The target was a PqqD family protein from a Desulfobacterales bacterium.

Target sequence: MTLSDTTKVSVSDHTLTQNVRGETVMLNLDSECYFGLDKVGTRMWTVLCETESIQKAYETLKDRYDVAADVLRSDLVDFVEKMAGHGLLELHDK

Starting nanobody, numbered sequentially along the chain: EVKLVESGGGLVQPGGSLRLSCAASGSLSSFIILGWYRQTPGKQRDLVADIQRTGLMEYGDSVKGRFTISRDNTKNTVYLQMNSLKPEDTAVYYCYGIDRSNRQYWGQGTQVTVSS

Backbone model:
């Protein structure tokens, strides 16, 4: 599936997360791999999980990030691809 | 041209701690990935930890729970906090970065030696 602004995302049912001082520790129950998110990554994750949409996540984050708009959009796409590749997010084309 | 410079290596007893620093000559925002590899003589470089510009942090199996990667974008510096050090952590530690064009940048390395 090719990521686009219309791609929907959802958290995998096999992902456990814990927030520690504004950072996130994540476990993929299937692979038994651990991941971390610093405060930047935790905010991005939280917004993606709440909006379930790359476009809506971008609109939510653009006023809070001190980077150019194309950088933020590229970062969101890269983030979603990596998280999906680790089995932490599921991608839907509707 | 962007350069990565490591510091903080040295000799430490088992169970001790060290903090490595990697200063970039340019903005960290030019990198999509920054992190640390280590190498013992005769072996390939092994991933220790990395952090993506988005904040995703990954760790090698042998160091998770003991090592923590972090960054300070205002100082253009990436850190590796190493706790509970073991003799098998002895290696040359390299800072590395990957930019948006997938070009790799490597520091010259800093020696960490864990020995009683």
């Amino acid at each position: 599936m090719t990521l686009s602004d219309t791609t929907k995302v959802s958290v995998s049912d096999h992902t456990l997360t814990q927030n520690v001082r504004g950072e996130t520790v994540m476990l993929n129950l299937d692979s038994e791999c651990y991941f971390g998110l610093d405060k930047v990554g935790t905010r991005m994750w939280t917004v993606l999980c709440e909006t379930e949409s790359i476009q809506k996540a971008y609109e939510t984050l653009k006023d809070r990030y001190d980077v150019a708009a194309d950088v933020l959009r590229s970062d969101l796409v890269d983030f979603v691809e990596k998280m999906a590749g680790h089995g932490l997010l599921e991608l839907h084309d509707k | 041209e962007v350069k990565l410079v490591e510091s903080g290596g040295g000799l430490v007893q088992p169970g001790g701690s060290l903090r490595l620093s990697c200063a970039a000559s340019g903005s960290l925002s030019s990198f999509i990935i920054l992190g640390w590899y280590r190498q013992t003589p005769g072996k390939q470089r092994d991933l220790v930890a990395d952090i993506q510009r988005t904040g995703l942090m990954e760790y090698g199996d042998s160091v998770k729970g003991r090592f923590t990667i972090s960054r300070d974008n205002t100082k253009n510096t990436v850190y590796l906090q190493m706790n509970s050090l073991k003799p098998e952590d002895t290696a040359v530690y390299y800072c590395y970065g990957i930019d948006r064009s997938n070009r790799q940048y490597w520091g010259q390395g800093t020696q960490v030696t864990v020995s009683s």

All structures and binding effects here are model predictions, and experiments might show something different.

Step 1 made G55S/L56P/R100Q in the starting nanobody. In CDR2, G55 had a backbone hydrogen bond with target D38, and L56 rested against target F35, L37 and M83, while R100 in CDR3 only grazed target V71. Taken as a whole, the variant was predicted to bind less tightly than the start, which remained the current lead. It could not be placed reliably on the target. Proline may have distorted the contact loop, though no edit was tested separately here.

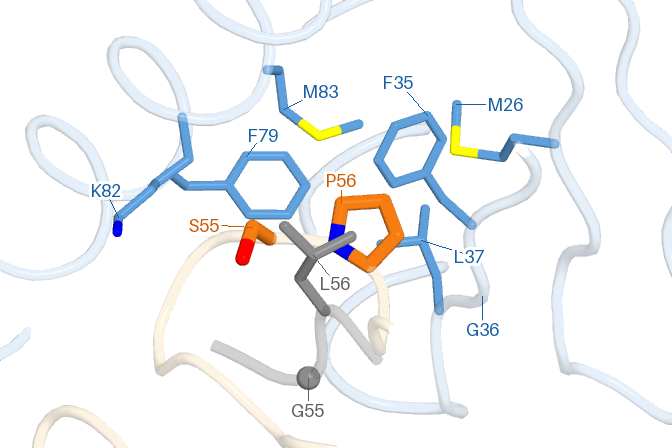
L56P and G55S overlaid on the earlier pose near target F35, L37 and M83, with old side chains gray, new ones orange and target residues blue. These views use one predicted model apiece and draw its polar contacts as dashes; the text counts only contacts that most of the models share.

Step 2 tried T54S/G55Q/L56Y, three consecutive CDR2 contacts. T54 had lain against target D75 and F79 and shared a backbone hydrogen bond with target G41. What the edits produced was weaker predicted binding. No dependable pose emerged, perhaps because glutamine and tyrosine added bulk where the loop ran close to the target.

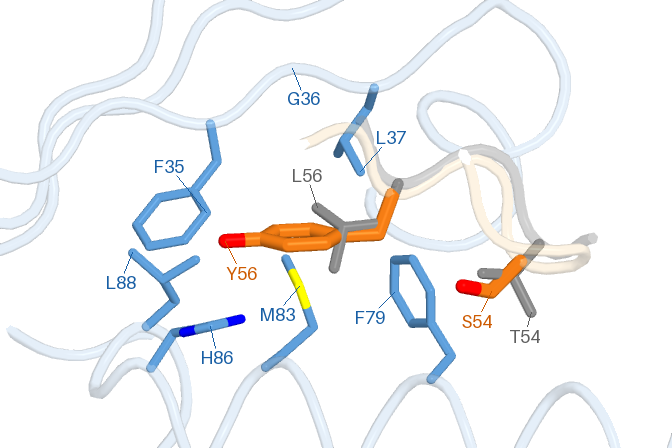
L56Y and T54S overlaid on the earlier pose, with target F35, L37, F79 and M83.

Step 3 was E58W. The glutamate had touched target F35 and hydrogen-bonded to target H86. In the E58W variant, modelled recognition of the target was poorer. Its position on the target was uncertain, but the large indole ring may have been hard to fit beside those two residues.

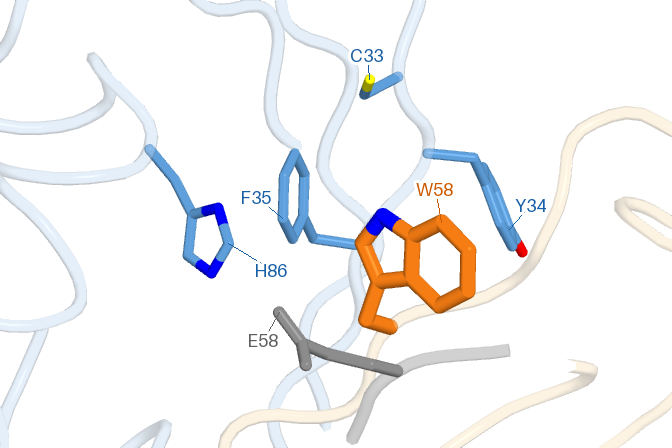
E58W beside target C33, Y34, F35 and H86.

Step 4 combined I33G/G55R/R100T. I33 in CDR1 had no lasting target contact, G55 bonded to the backbone of target D38, and R100 was peripheral. Due to these edits, the predicted interaction was undermined. The complex was poorly defined. Putting a long, charged arginine at a close backbone contact was a plausible cause.

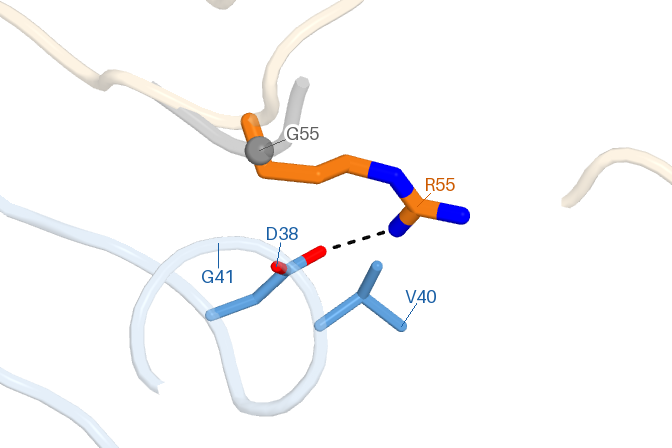
G55R beside target D38, V40 and G41.

Step 5 was Q52Y, at a CDR2 glutamine that leaned on target K82. The short version for Q52Y: better predicted binding, and the variant became the current lead. The tyrosine kept the packing and added a hydrogen bond to K82, although binder E58 lost its contact with target F35. Tyrosine probably suited this lysine because its ring can lie along the hydrocarbon stem while its hydroxyl offers a polar partner.

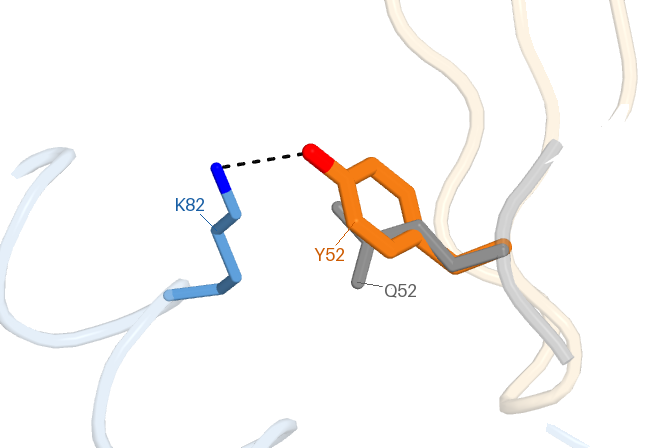
Q52Y beside target K82.

Step 6 applied E58V to the new lead, in which E58 still hydrogen-bonded to target H86. Taken alone, E58V was predicted to make binding far less tight. There was no trustworthy pose to inspect. Valine cannot make that side-chain hydrogen bond, and in this sequence apparently nothing made up for it.

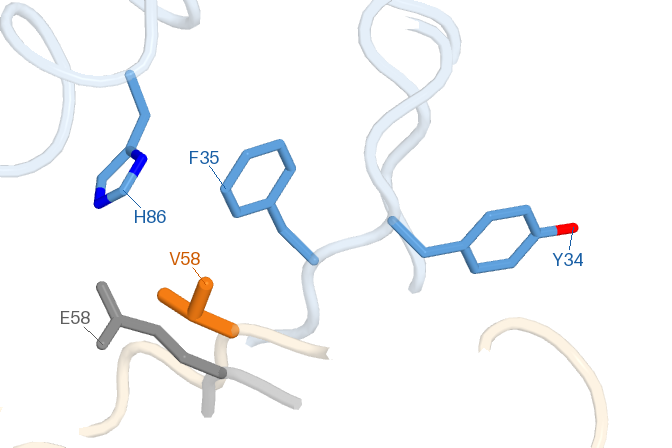
E58V beside target Y34, F35 and H86.

Step 7 was G55V, at the glycine whose backbone paired with that of target D38. What G55V produced was much weaker computed binding. The nanobody found no settled position. This single edit suggested that the site needs glycine, either because a side chain has no room or because the loop takes a backbone shape that other residues adopt poorly.

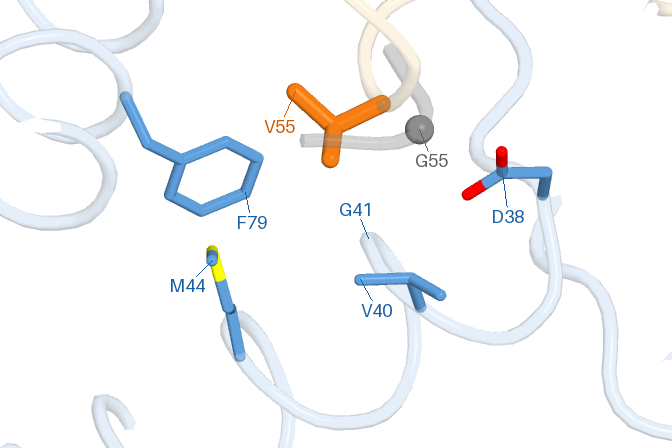
G55V among target D38, V40, G41, M44 and F79.

Step 8 made I51T/Y52F/L56F. I51 had brushed target D38, Y52 had bonded to target K82, and L56 had covered target F35, L37 and M83. In this variant, predicted recognition was far poorer. Without a reliable pose, the blame could not be divided, but loss of the tyrosine hydroxyl and a rigid ring at position 56 were both candidates.

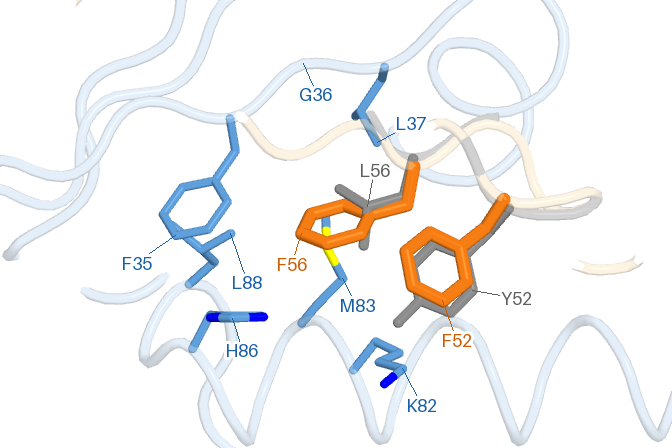
L56F and Y52F with target F35, L37, K82 and M83.

Step 9 tried Y52Q/T54Y/M57H. Y52 had engaged target K82, and T54 had sat against target M44, D75 and F79. M57 had run along target G36, L37 and D38, with a backbone hydrogen bond to G36. Due to these edits, the modelled interaction was severely undermined. No clear arrangement resulted. The variant gave back the gain of step 5, and tyrosine may have been too large for position 54.

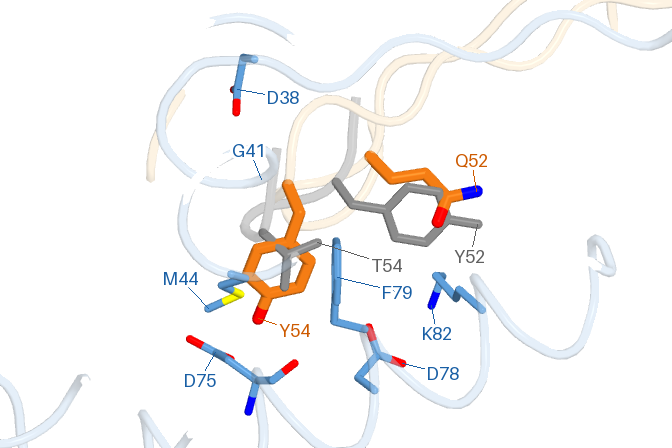
T54Y and Y52Q with target M44, D75, F79 and K82.

Step 10 was Y52F/M57V/R100K, changing the partner of target K82, the residue paired with target G36, and a faint contact with target V71. The short version: much worse expected binding. The pose was unresolved. Phenylalanine could not keep tyrosine's side-chain hydrogen bonding, and valine, which branches next to the backbone, may have fitted position 57 badly.

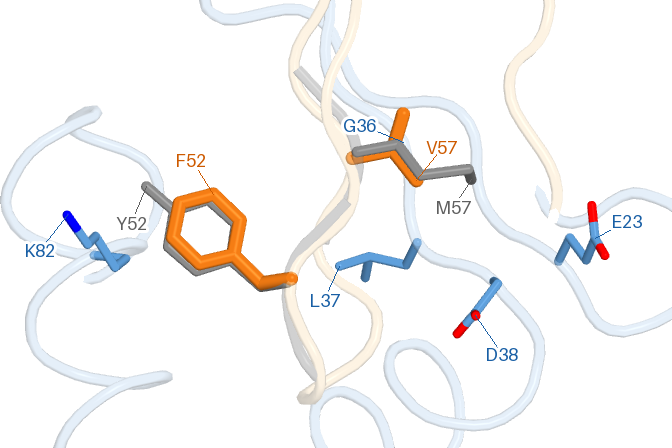
M57V and Y52F with target G36, L37, D38 and K82.

Step 11 was T54V. The threonine had contacted target M44, D75 and F79 and bonded through its backbone to target G41. On its own, the edit gave a variant predicted to bind less tightly than the current lead. Its contacts could not be assigned. Valine is nearly the same size as threonine, so the hydroxyl may have helped the loop in this background.

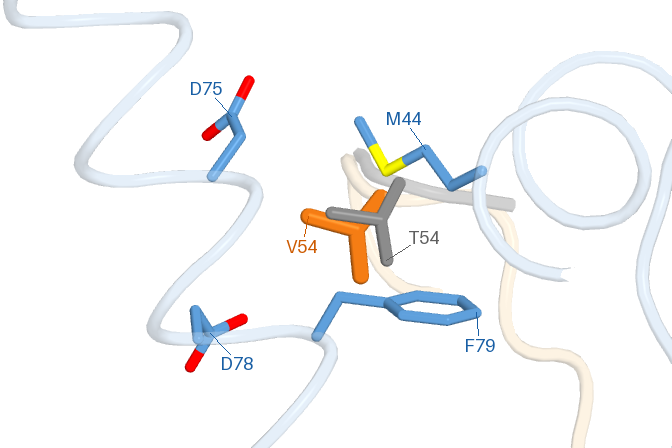
T54V beside target M44, D75, D78 and F79.

Step 12 combined G55T/L56T/Y59E. G55 had paired with target D38, L56 had occupied the hydrophobic patch around target L37, and Y59 had rested on target Y34. What these edits produced was far weaker predicted binding. No convincing complex formed, plausibly because the glycine was gone and two packing residues had become smaller and more polar.

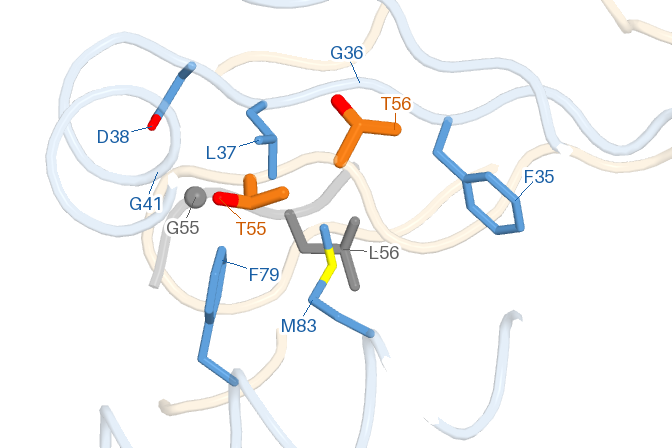
L56T and G55T overlaid on the earlier pose, with target F35, L37, D38 and M83.

Step 13 made I51T/G55H/R100E. G55 had held the backbone bond to target D38, whereas I51 and R100 had only skimmed target D38 and V71, respectively. In this variant, computed recognition was poorer. Its placement was unreliable, as with each earlier replacement of G55, which made the histidine the likeliest cause.

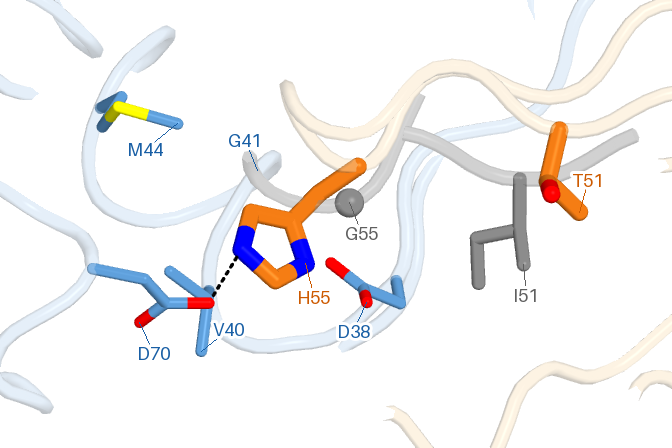
G55H and I51T with target D38, V40, G41 and M44.

Step 14 tried S29L/M57L/E58V. S29 in CDR1 had no stable contact, M57 had lain along target G36, L37 and D38, and E58 had bonded to target H86. Due to these edits, the predicted interaction was greatly reinforced, and all three joined Q52Y in the current lead.

L57 kept the backbone bond to target G36 and packed against G36 and L37, while V58 settled against target F35 and H86. L29 made no steady contact, and Y52 lost its hydrogen bond to target K82. Since E58V alone had fared badly in step 6, its effect evidently depended on its companions. The neighbouring leucine may have let valine seat against the target's rings, but a contribution from S29L could not be excluded.

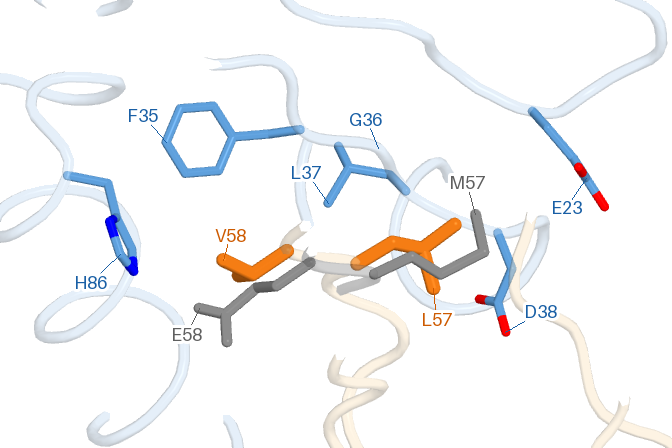
M57L and E58V with target F35, G36, L37 and H86.

Step 15 was G55K/L56S/Y59F. In the new lead, G55 paired with target D38, L56 touched target L37 and M83, and Y59 only just reached target Y34. In short, predicted binding was much worse. The nanobody had no well-defined position. Lysine probably crowded the glycine site, and serine offered little to a hydrophobic surface.

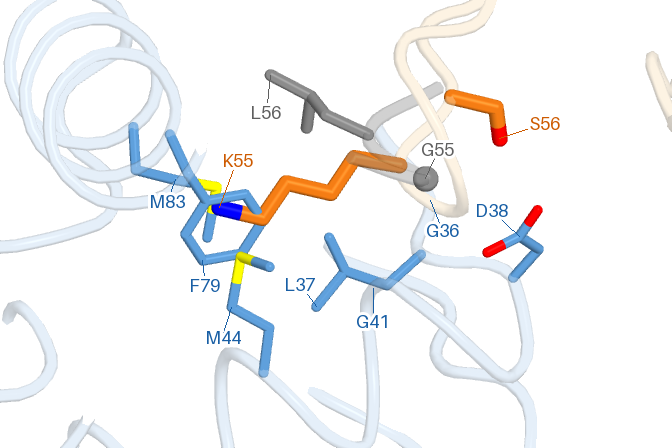
L56S and G55K overlaid on the earlier pose, with target L37, D38, G41 and M83.

Step 16 combined I32D/I33K/T54V. Neither CDR1 isoleucine had a persistent target contact, while T54 had its backbone bond to target G41 and touched target M44, D75 and F79. Taken together, the edits gave a variant predicted to bind more tightly, and it became the current lead.

D32 formed a salt bridge with target K82, though it also sat near the like charge of target D78, and K33 made no steady contact. V54 packed against target D75, D78 and F79 without the G41 bond. Elsewhere, L56 gained contact with target K82, and Y59 with target F35. T54V alone had hurt an earlier lead, so the salt bridge was a plausible source of the gain, but it was not isolated.

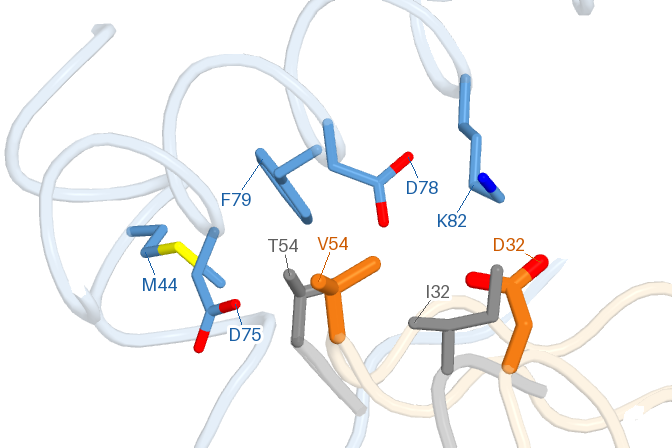
T54V and I32D with target D75, D78, F79 and K82.

Step 17 made D32N/Y52M/L57I. D32 and Y52 had both engaged target K82, and L57 had paired with target G36. What the edits produced was far weaker modelled binding. N32 lost the salt bridge, whereas M52 still touched K82 and I57 kept its G36 contacts. Binder V54 regained the backbone bond to target G41 but left target D78. The missing charge was the most visible explanation, although loss of the aromatic ring or branching near the backbone at position 57 could also have mattered.

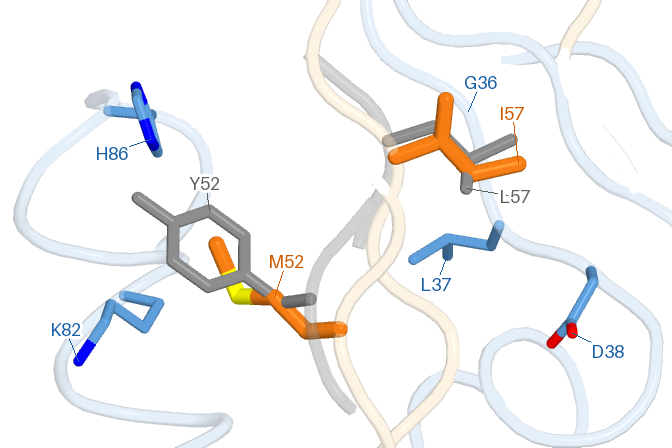
L57I and Y52M with target G36, L37, D38 and K82.

Step 18 tried I51S/Y52Q/V54F. I51 had lightly touched target D38, Y52 had lain on target K82, and V54 had fitted against target D75, D78 and F79. In this variant, predicted recognition was much poorer. No credible pose was found. As in step 9, an aromatic residue at position 54 came with the loss of Y52, so either could have been responsible.

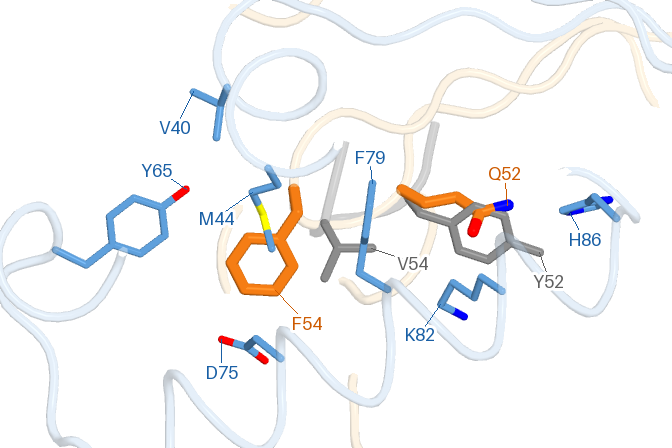
V54F and Y52Q with target M44, D75, F79 and K82.

Step 19 was Y52P/G55Y/Y59H. Y52 had contacted target K82, and G55 target D38. Y59 had packed against target Y34 and F35, with a backbone hydrogen bond to Y34. Due to these edits, the computed interaction was badly undermined, and the current lead stood. The binding geometry was uncertain, but proline and a bulky replacement for glycine may have reshaped CDR2.

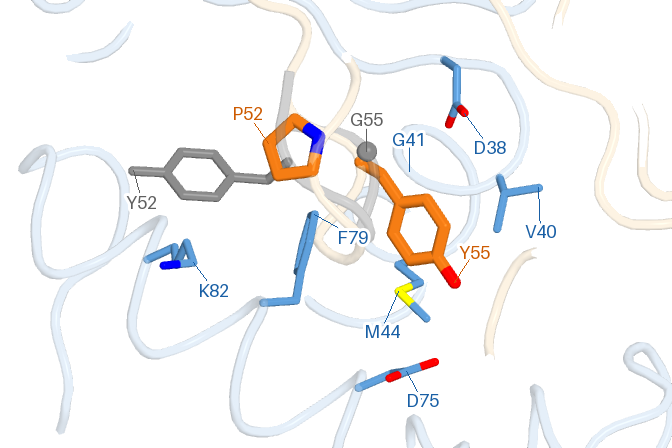
G55Y and Y52P with target D38, G41, M44 and K82.

The best design overall came from step 16 and carried S29L/I32D/I33K/Q52Y/T54V/M57L/E58V. It was predicted to bind far better than the start, with moderate confidence in the modelled interface.

Final sequence: EVKLVESGGGLVQPGGSLRLSCAASGSLLSFDKLGWYRQTPGKQRDLVADIYRVGLLVYGDSVKGRFTISRDNTKNTVYLQMNSLKPEDTAVYYCYGIDRSNRQYWGQGTQVTVSS

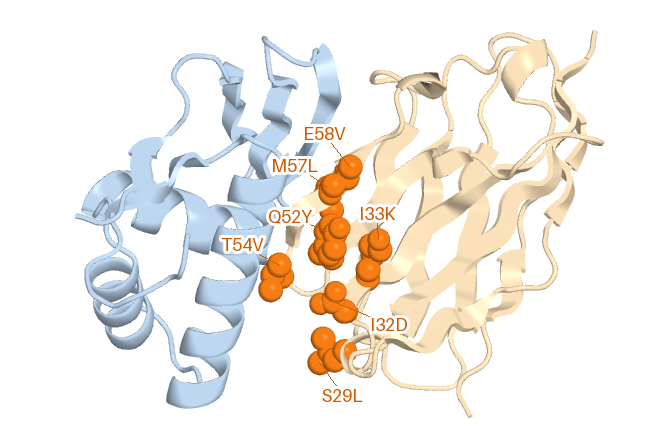
The final complex, with the target pale blue, the binder pale orange and side chains that differ from the start as orange spheres.

The predictions favored a binder that used CDR2 to meet the target's strand and adjoining loop backbone to backbone, with G55, L57 and Y59 bonding to target D38, G36 and Y34. Hydrophobic side chains of modest size filled in around this pairing: V54 near target F79, L56 against target F35, L37 and M83, and V58 against target F35 and H86. Both valines appeared in better designs only alongside other edits, and each was unfavorable when tried alone. At target K82, the preferred arrangement was a tyrosine at binder position 52 and a negative charge at 32. Binder R53 and framework R71 formed salt bridges with target D75 and D38, though neither was varied.

The predictions argued most consistently against any side chain at binder position 55, and they also disfavored tryptophan at 58. On the less certain evidence of combined edits, they discouraged replacing L56, Y52 or Y59, putting an aromatic ring at 54, using valine or isoleucine at 57, and removing the charge at 32.